A minibinder for an actinomycete deaminase

The target was a deaminase from Actinomycetes, or possibly one domain of it, with this sequence: MGTLSYAVTMSLDGYIADTKGDFQWATPSPEIFDVHLQRMSEVSTEIIGRKTYELMQFWDIYPDSDESTPAEKVFGRLWQHIDKVVASSTLSPADMVADDDELVPHLEVERIRRIGQEVEGVVEIFGPTTAADAIRAGLIERFEFFIVPIIIGGGLKALPEGVELGMELVEQRTFDNGTVYLRYERSA

Its binding site spanned helices, strands and loops, combining aromatic and aliphatic surfaces with charged side chains, hydroxyls and exposed backbone.

The starting binder had 67 residues, forming two helices joined by an aspartate-rich loop: SKEEKLKRLKEMREIFEKLVERLLKEAKDDDDDDDDDDFDFLGAANDFYFMMDQKIAVVLKELEEKQ

The two are predicted to dock like this:
Amino acid sequence: MGTLSYAVTMSLDGYIADTKGDFQWATPSPEIFDVHLQRMSEVSTEIIGRKTYELMQFWDIYPDSDESTPAEKVFGRLWQHIDKVVASSTLSPADMVADDDELVPHLEVERIRRIGQEVEGVVEIFGPTTAADAIRAGLIERFEFFIVPIIIGGGLKALPEGVELGMELVEQRTFDNGTVYLRYERSA
Amino acid sequence: SKEEKLKRLKEMREIFEKLVERLLKEAKDDDDDDDDDDFDFLGAANDFYFMMDQKIAVVLKELEEKQ
């Protein structure tokens, strides 16, 4: 039985990007990278869409370069060992990087529920679009927010509309760049 | 050398930037048939940009001090 989790970096007013898709204001720090290392060490399965899957393939190559640090090599190894469930109607099995990467043409809420029941450890859904239906259905047990100290006044929401749920704060951390990390868990 | 390291870092950043630009173009295209992840990738893209820009800044500082 696994823990379904959603993690996101957002503006103080709850956006991942502005109305033009500009996201460069959401700059992480080295200390935040260390938090992601710790988080990823608990993740057994990552549920992602096509664009994220293609982007993250950079982590299949970059850690082998002379330019990567020891911490980045560790992140790369963690990423490479995490099982991937890729939601895409346009990719084919031949597009999968690893033999055991799973392709799901239509990521339905019941599929996500079953993954959470069958998988041990943390099952992370990355991205607000990919996670929206699971959040609406109340399947997400852990929410992790990296809140950047900026108000952008509009754009792409980090959370879906019309959701009401209660949570308990279980971890908090402040970083020198003004970012705040919050981890919430749903009450049983 | 530091100059060679800087060149490699800039090349890697450029390759990554071209990938991000393609994905952004696809995310903005209303006719994109892949319906599941829109702009979800942006958080991961920003993390990588920051990481590369920090490395480049460190090497530039080191080259400045070598004078």

All structures and binding effects described here came from computation rather than measurement. Every substitution was made in the binder, and each round was compared with the best design so far, called the working design.

Round 1 combined Arg22Lys in the first helix with Asp40Glu in the second. Arg22 had formed a salt bridge with target Glu54, while Asp40 had hydrogen-bonded to the backbone and hydroxyls of target Thr129 and Thr130. Next to the working design, the variant was predicted to bind worse. Lys22 kept the bridge, but Glu40 lost the bond to the target's Thr129 hydroxyl, suggesting that glutamate was too long for this site.

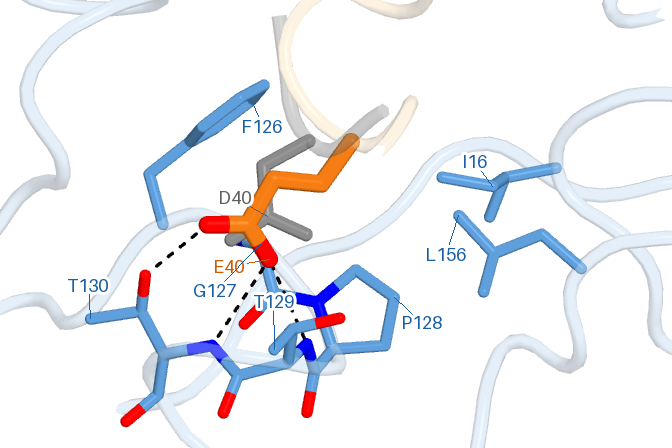
Asp40Glu beside target Thr129 and Thr130, with the old side chain gray, the new one orange and target residues blue. Throughout, dashed lines are the polar contacts of just the one model drawn; the text goes by what most predictions agree on, which may be fewer bonds.

Round 2 made Lys5Ser and Val20Leu in the first helix, where Lys5 had grazed target Glu67 and Val20 had brushed target Phe23 and Leu55. The pair yielded a looser binder in the model. Both new residues stayed marginal, while binder Asp34 lost its salt bridge to target Arg50. The local contacts offered no clear explanation.

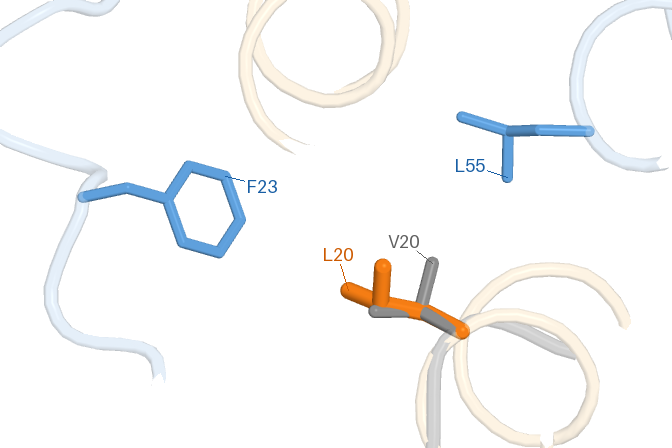
Val20Leu near target Phe23 and Leu55.

Round 3 paired Asp37His in the loop with Phe41Trp in the second helix. Asp37 had bonded to the target backbone from Arg50 to Thr52 and formed a salt bridge with Lys51; Phe41 had rested against target Lys51, Thr52 and Leu55. The prediction was a poorer binder. Trp41 kept the same partners, but His37 made no lasting contact, so the missing carboxylate was the likelier cause.

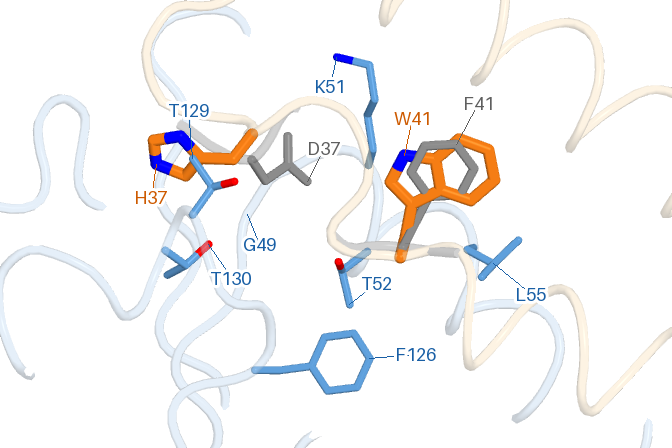
Phe41Trp and Asp37His with target Lys51, Thr52 and Leu55.

Round 4 introduced Asp36Pro in the loop and Leu42Ile in the second helix. Asp36 had only skimmed the target around Ser88 and Thr129, and Leu42 had lain against target Phe23. The pair seemed to help modelled binding and entered the working design. Ile42 reached target Ile16 as well as Phe23, and binder Asp35 replaced Asp34 as the partner of target Arg50. Fuller hydrophobic packing, a loop stiffened by proline, or both could have contributed.

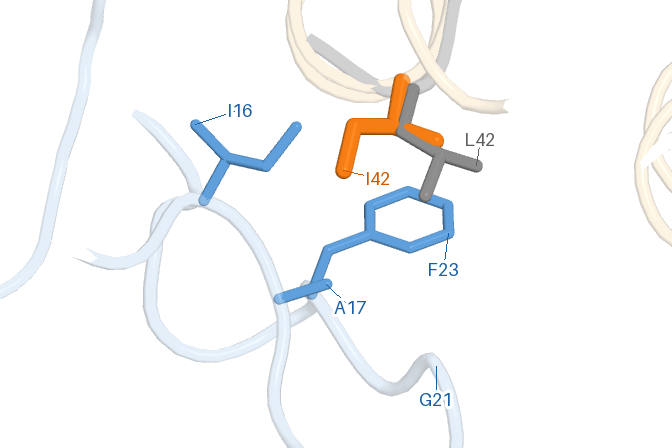
Leu42Ile beside target Ile16 and Phe23.

Round 5 tried Phe16Trp in the first helix with Ile42Phe. Phe16 had touched target Leu55 and Phe58, and Ile42 target Ile16 and Phe23. The complex was expected to form less readily. Trp16 added target Gln57 and Ile61, whereas Phe42 exchanged its partners for target Ala17 and Gly21. The larger rings may have disturbed neighbouring packing, as binder Leu23 and Leu24 also lost contacts.

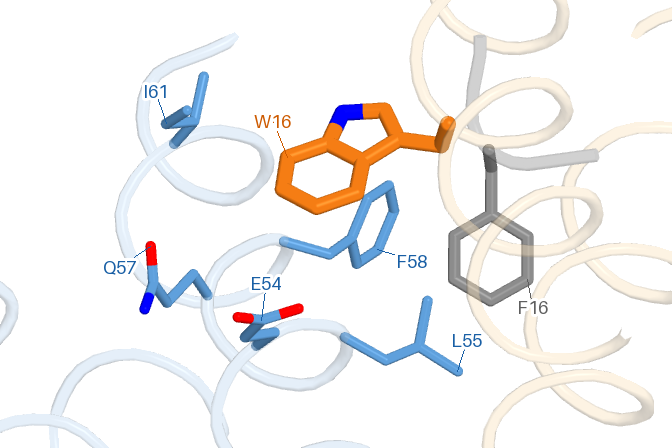
Phe16Trp among target Leu55, Gln57, Phe58 and Ile61.

Round 6 combined Lys28Met in the first helix with Asp38Gly in the loop. Lys28 had lightly touched target Lys20, and Asp38 had grazed target Lys51 and Thr129. The substitutions improved predicted binding and were carried forward. Both positions remained peripheral, but binder Asp35 gained a backbone hydrogen bond to target Lys51. Glycine may have let the loop settle, or methionine may have relieved repulsion from target Lys20.

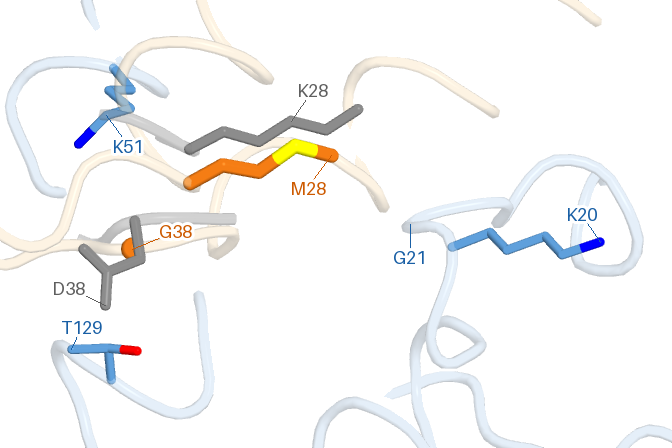
Asp38Gly and Lys28Met with target Lys20, Gly21, Lys51 and Thr129.

Round 7 made Leu23Phe in the first helix together with Phe41Asn. Both original residues had leaned on target Lys51 and Leu55, and Phe41 also on target Thr52. Compared with the working design, the variant was computed to bind far worse. It could not be placed reliably on the target, so its contacts were unknown. A small polar amide was plausibly a poor replacement for the ring.

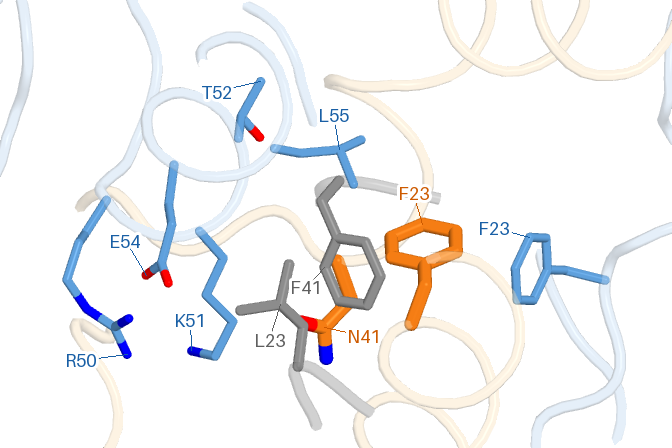
Phe41Asn and Leu23Phe, laid onto the earlier design's pose, near target Lys51, Thr52 and Leu55.

Round 8 paired Leu23Phe with Asp37Gly. Leu23 had met target Lys51 and Leu55, while Asp37 had engaged the charge of target Lys51 and the nearby backbone. These changes gave a looser predicted binder. The binder's Phe23 kept the leucine's partners and added target Glu54, but Gly37 lost the aspartate's bonds. As with histidine, removing the carboxylate probably mattered most.

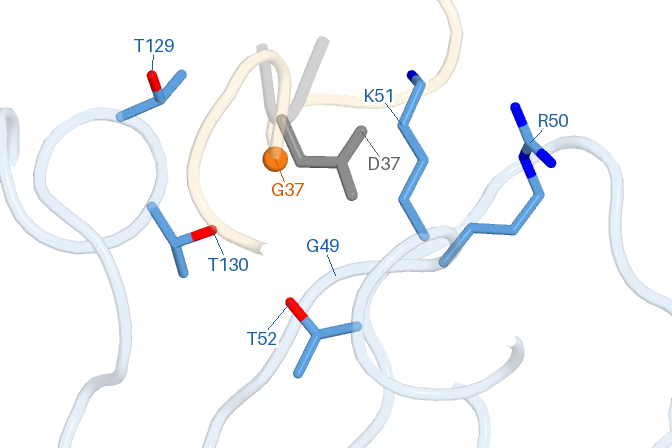
Asp37Gly near target Gly49, Arg50, Lys51 and Thr52.

Round 9 joined Phe41Asn to Met51Leu, both in the second helix. Phe41 had covered target Lys51, Thr52 and Leu55, and Met51 had nestled among target Phe33, Trp59, Glu72 and Phe75. The calculation indicated a much poorer binder, with no dependable bound structure. The recurrence of Asn41 cast suspicion on it, although the branched leucine could also have fitted badly.

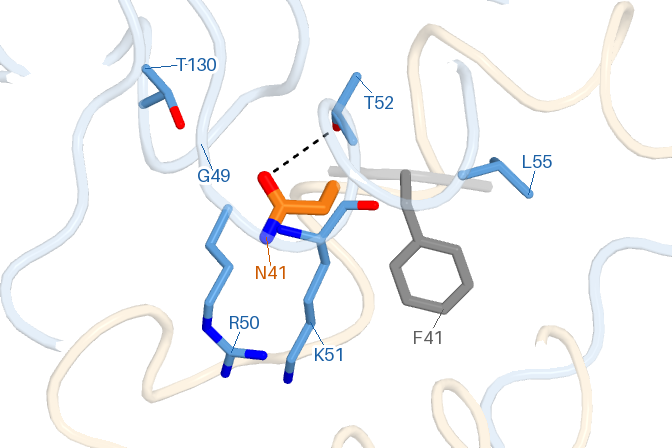
Phe41Asn with target Lys51, Thr52 and Leu55.

Round 10 tested Phe41Asn with Lys55Ala, farther along that helix. Binder Lys55 had touched target Thr69 and formed a salt bridge with target Glu72. Modelled binding suffered greatly, and again no trustworthy arrangement emerged. Losing the bridge may have contributed, but the absent ring was the common thread.

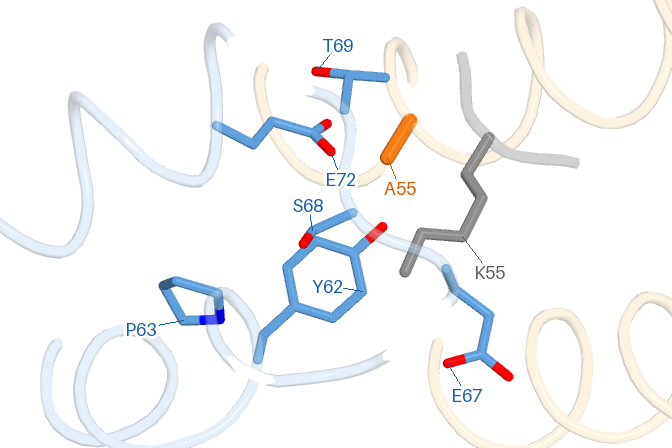
Lys55Ala near target Glu67, Thr69 and Glu72.

Round 11 introduced Phe16Asn and, in the second helix, Met52Ile. Phe16 had lain across target Leu55 and Phe58, and Met52 against target Phe58 and Tyr62. The complex was predicted to form less readily. Asn16 retained only target Phe58, and Ile52 found no stable partner. Both changes probably left this hydrophobic patch less well covered.

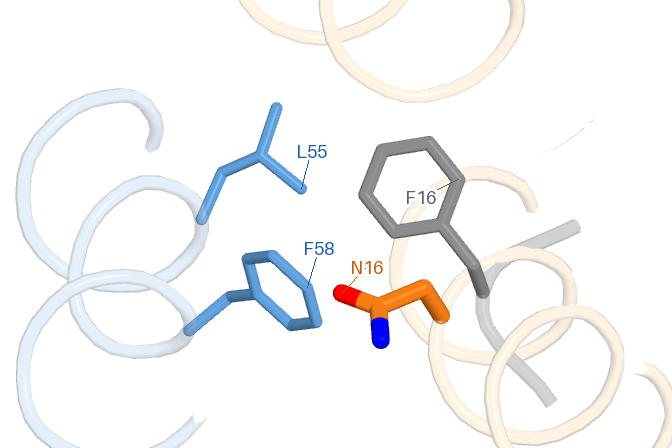
Phe16Asn beside target Leu55 and Phe58.

Round 12 combined Pro36Ser with Met51Asn. Pro36 had brushed target Thr129, while Met51 had occupied the pocket lined by target Phe33, Trp59 and Phe75. The pair severely impaired computed binding. Ser36 remained peripheral, and Asn51 gave up the aromatic contacts for a hydrogen bond to target Glu72. That bond probably could not repay the lost packing, though a more flexible loop may have added to the cost.

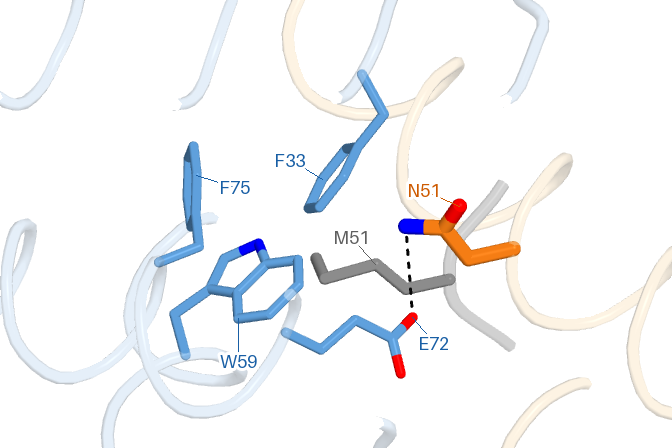
Met51Asn among target Phe33, Trp59, Glu72 and Phe75.

Round 13 made Asp40Gln and Ile42Val. Asp40 had bonded to target Thr129 and Thr130, and Ile42 had spanned target Ile16 and Phe23. The variant was expected to bind far worse than the working design. Gln40 touched target Phe126 and Gly127 but lost the threonine bonds, and Val42 no longer reached target Ile16. Taken with the glutamate result, this suggested that position 40 needed both charge and short reach, although neither round isolated it.

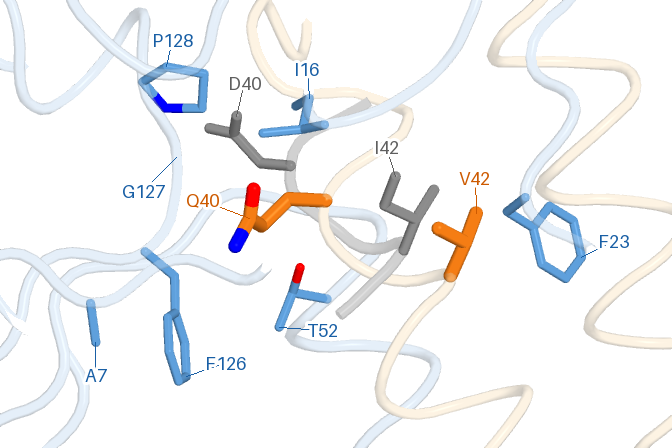
Asp40Gln and Ile42Val with target Ile16, Phe23, Phe126 and Gly127.

Round 14 paired Glu17Arg in the first helix with Phe41Lys. Glu17 had scarcely met target Gln24, whereas Phe41 had pressed against target Lys51, Thr52 and Leu55. The substitutions yielded a much looser predicted binder whose placement was uncertain. A lysine beside target Lys51 would be expected to replace nonpolar packing with charge repulsion.

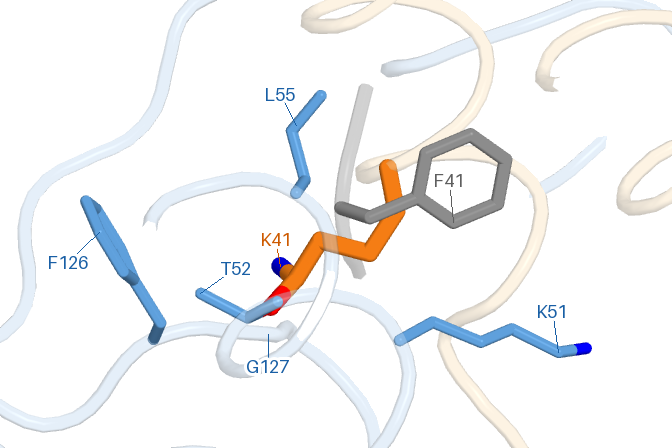
Phe41Lys near target Lys51, Thr52, Leu55 and Phe126.

Round 15 introduced Phe16Arg and Leu24Val in the first helix. Phe16 had contacted target Leu55 and Phe58, and Leu24 target Phe23. The model indicated a far poorer binder. Neither new residue held a steady contact. Arginine was presumably ill suited to the nonpolar surface, and valine too short to reach its partner.

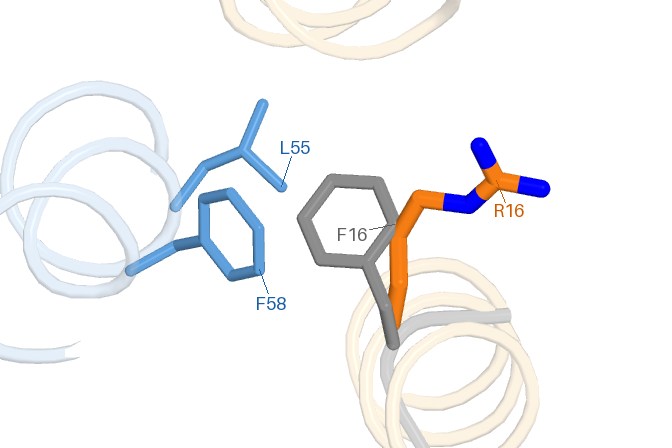
Phe16Arg beside target Leu55 and Phe58.

The best design was therefore that of round 6, carrying Lys28Met, Asp36Pro, Asp38Gly and Leu42Ile. It was predicted to bind better than the starting binder, with a confidently modelled interface. Its sequence was: SKEEKLKRLKEMREIFEKLVERLLKEAMDDDDDDDPDGFDFIGAANDFYFMMDQKIAVVLKELEEKQ

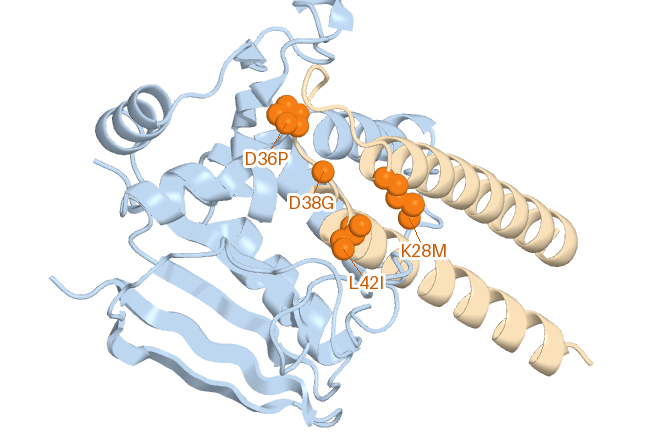
The final complex, with the target pale blue, the binder pale orange and side chains that differ from the start as orange spheres.

Because substitutions came in pairs, the preferences of single positions remained inferences. The predictions favored short carboxylates at binder positions 37 and 40, one facing target Arg50 and Lys51 and the other target Thr129 and Thr130. They also favored well-fitted nonpolar side chains: Phe41 against target Lys51, Thr52 and Leu55; Phe16 over target Leu55 and Phe58; Ile42 between target Ile16 and Phe23; and Met51 in the aromatic pocket. Peripheral loop aspartates at 36 and 38 could give way to proline and glycine. The changes to avoid, by these predictions, were removing or lengthening the anchoring aspartates, enlarging or shrinking Ile42, and above all placing polar or charged side chains at binder positions 16, 41 and 51.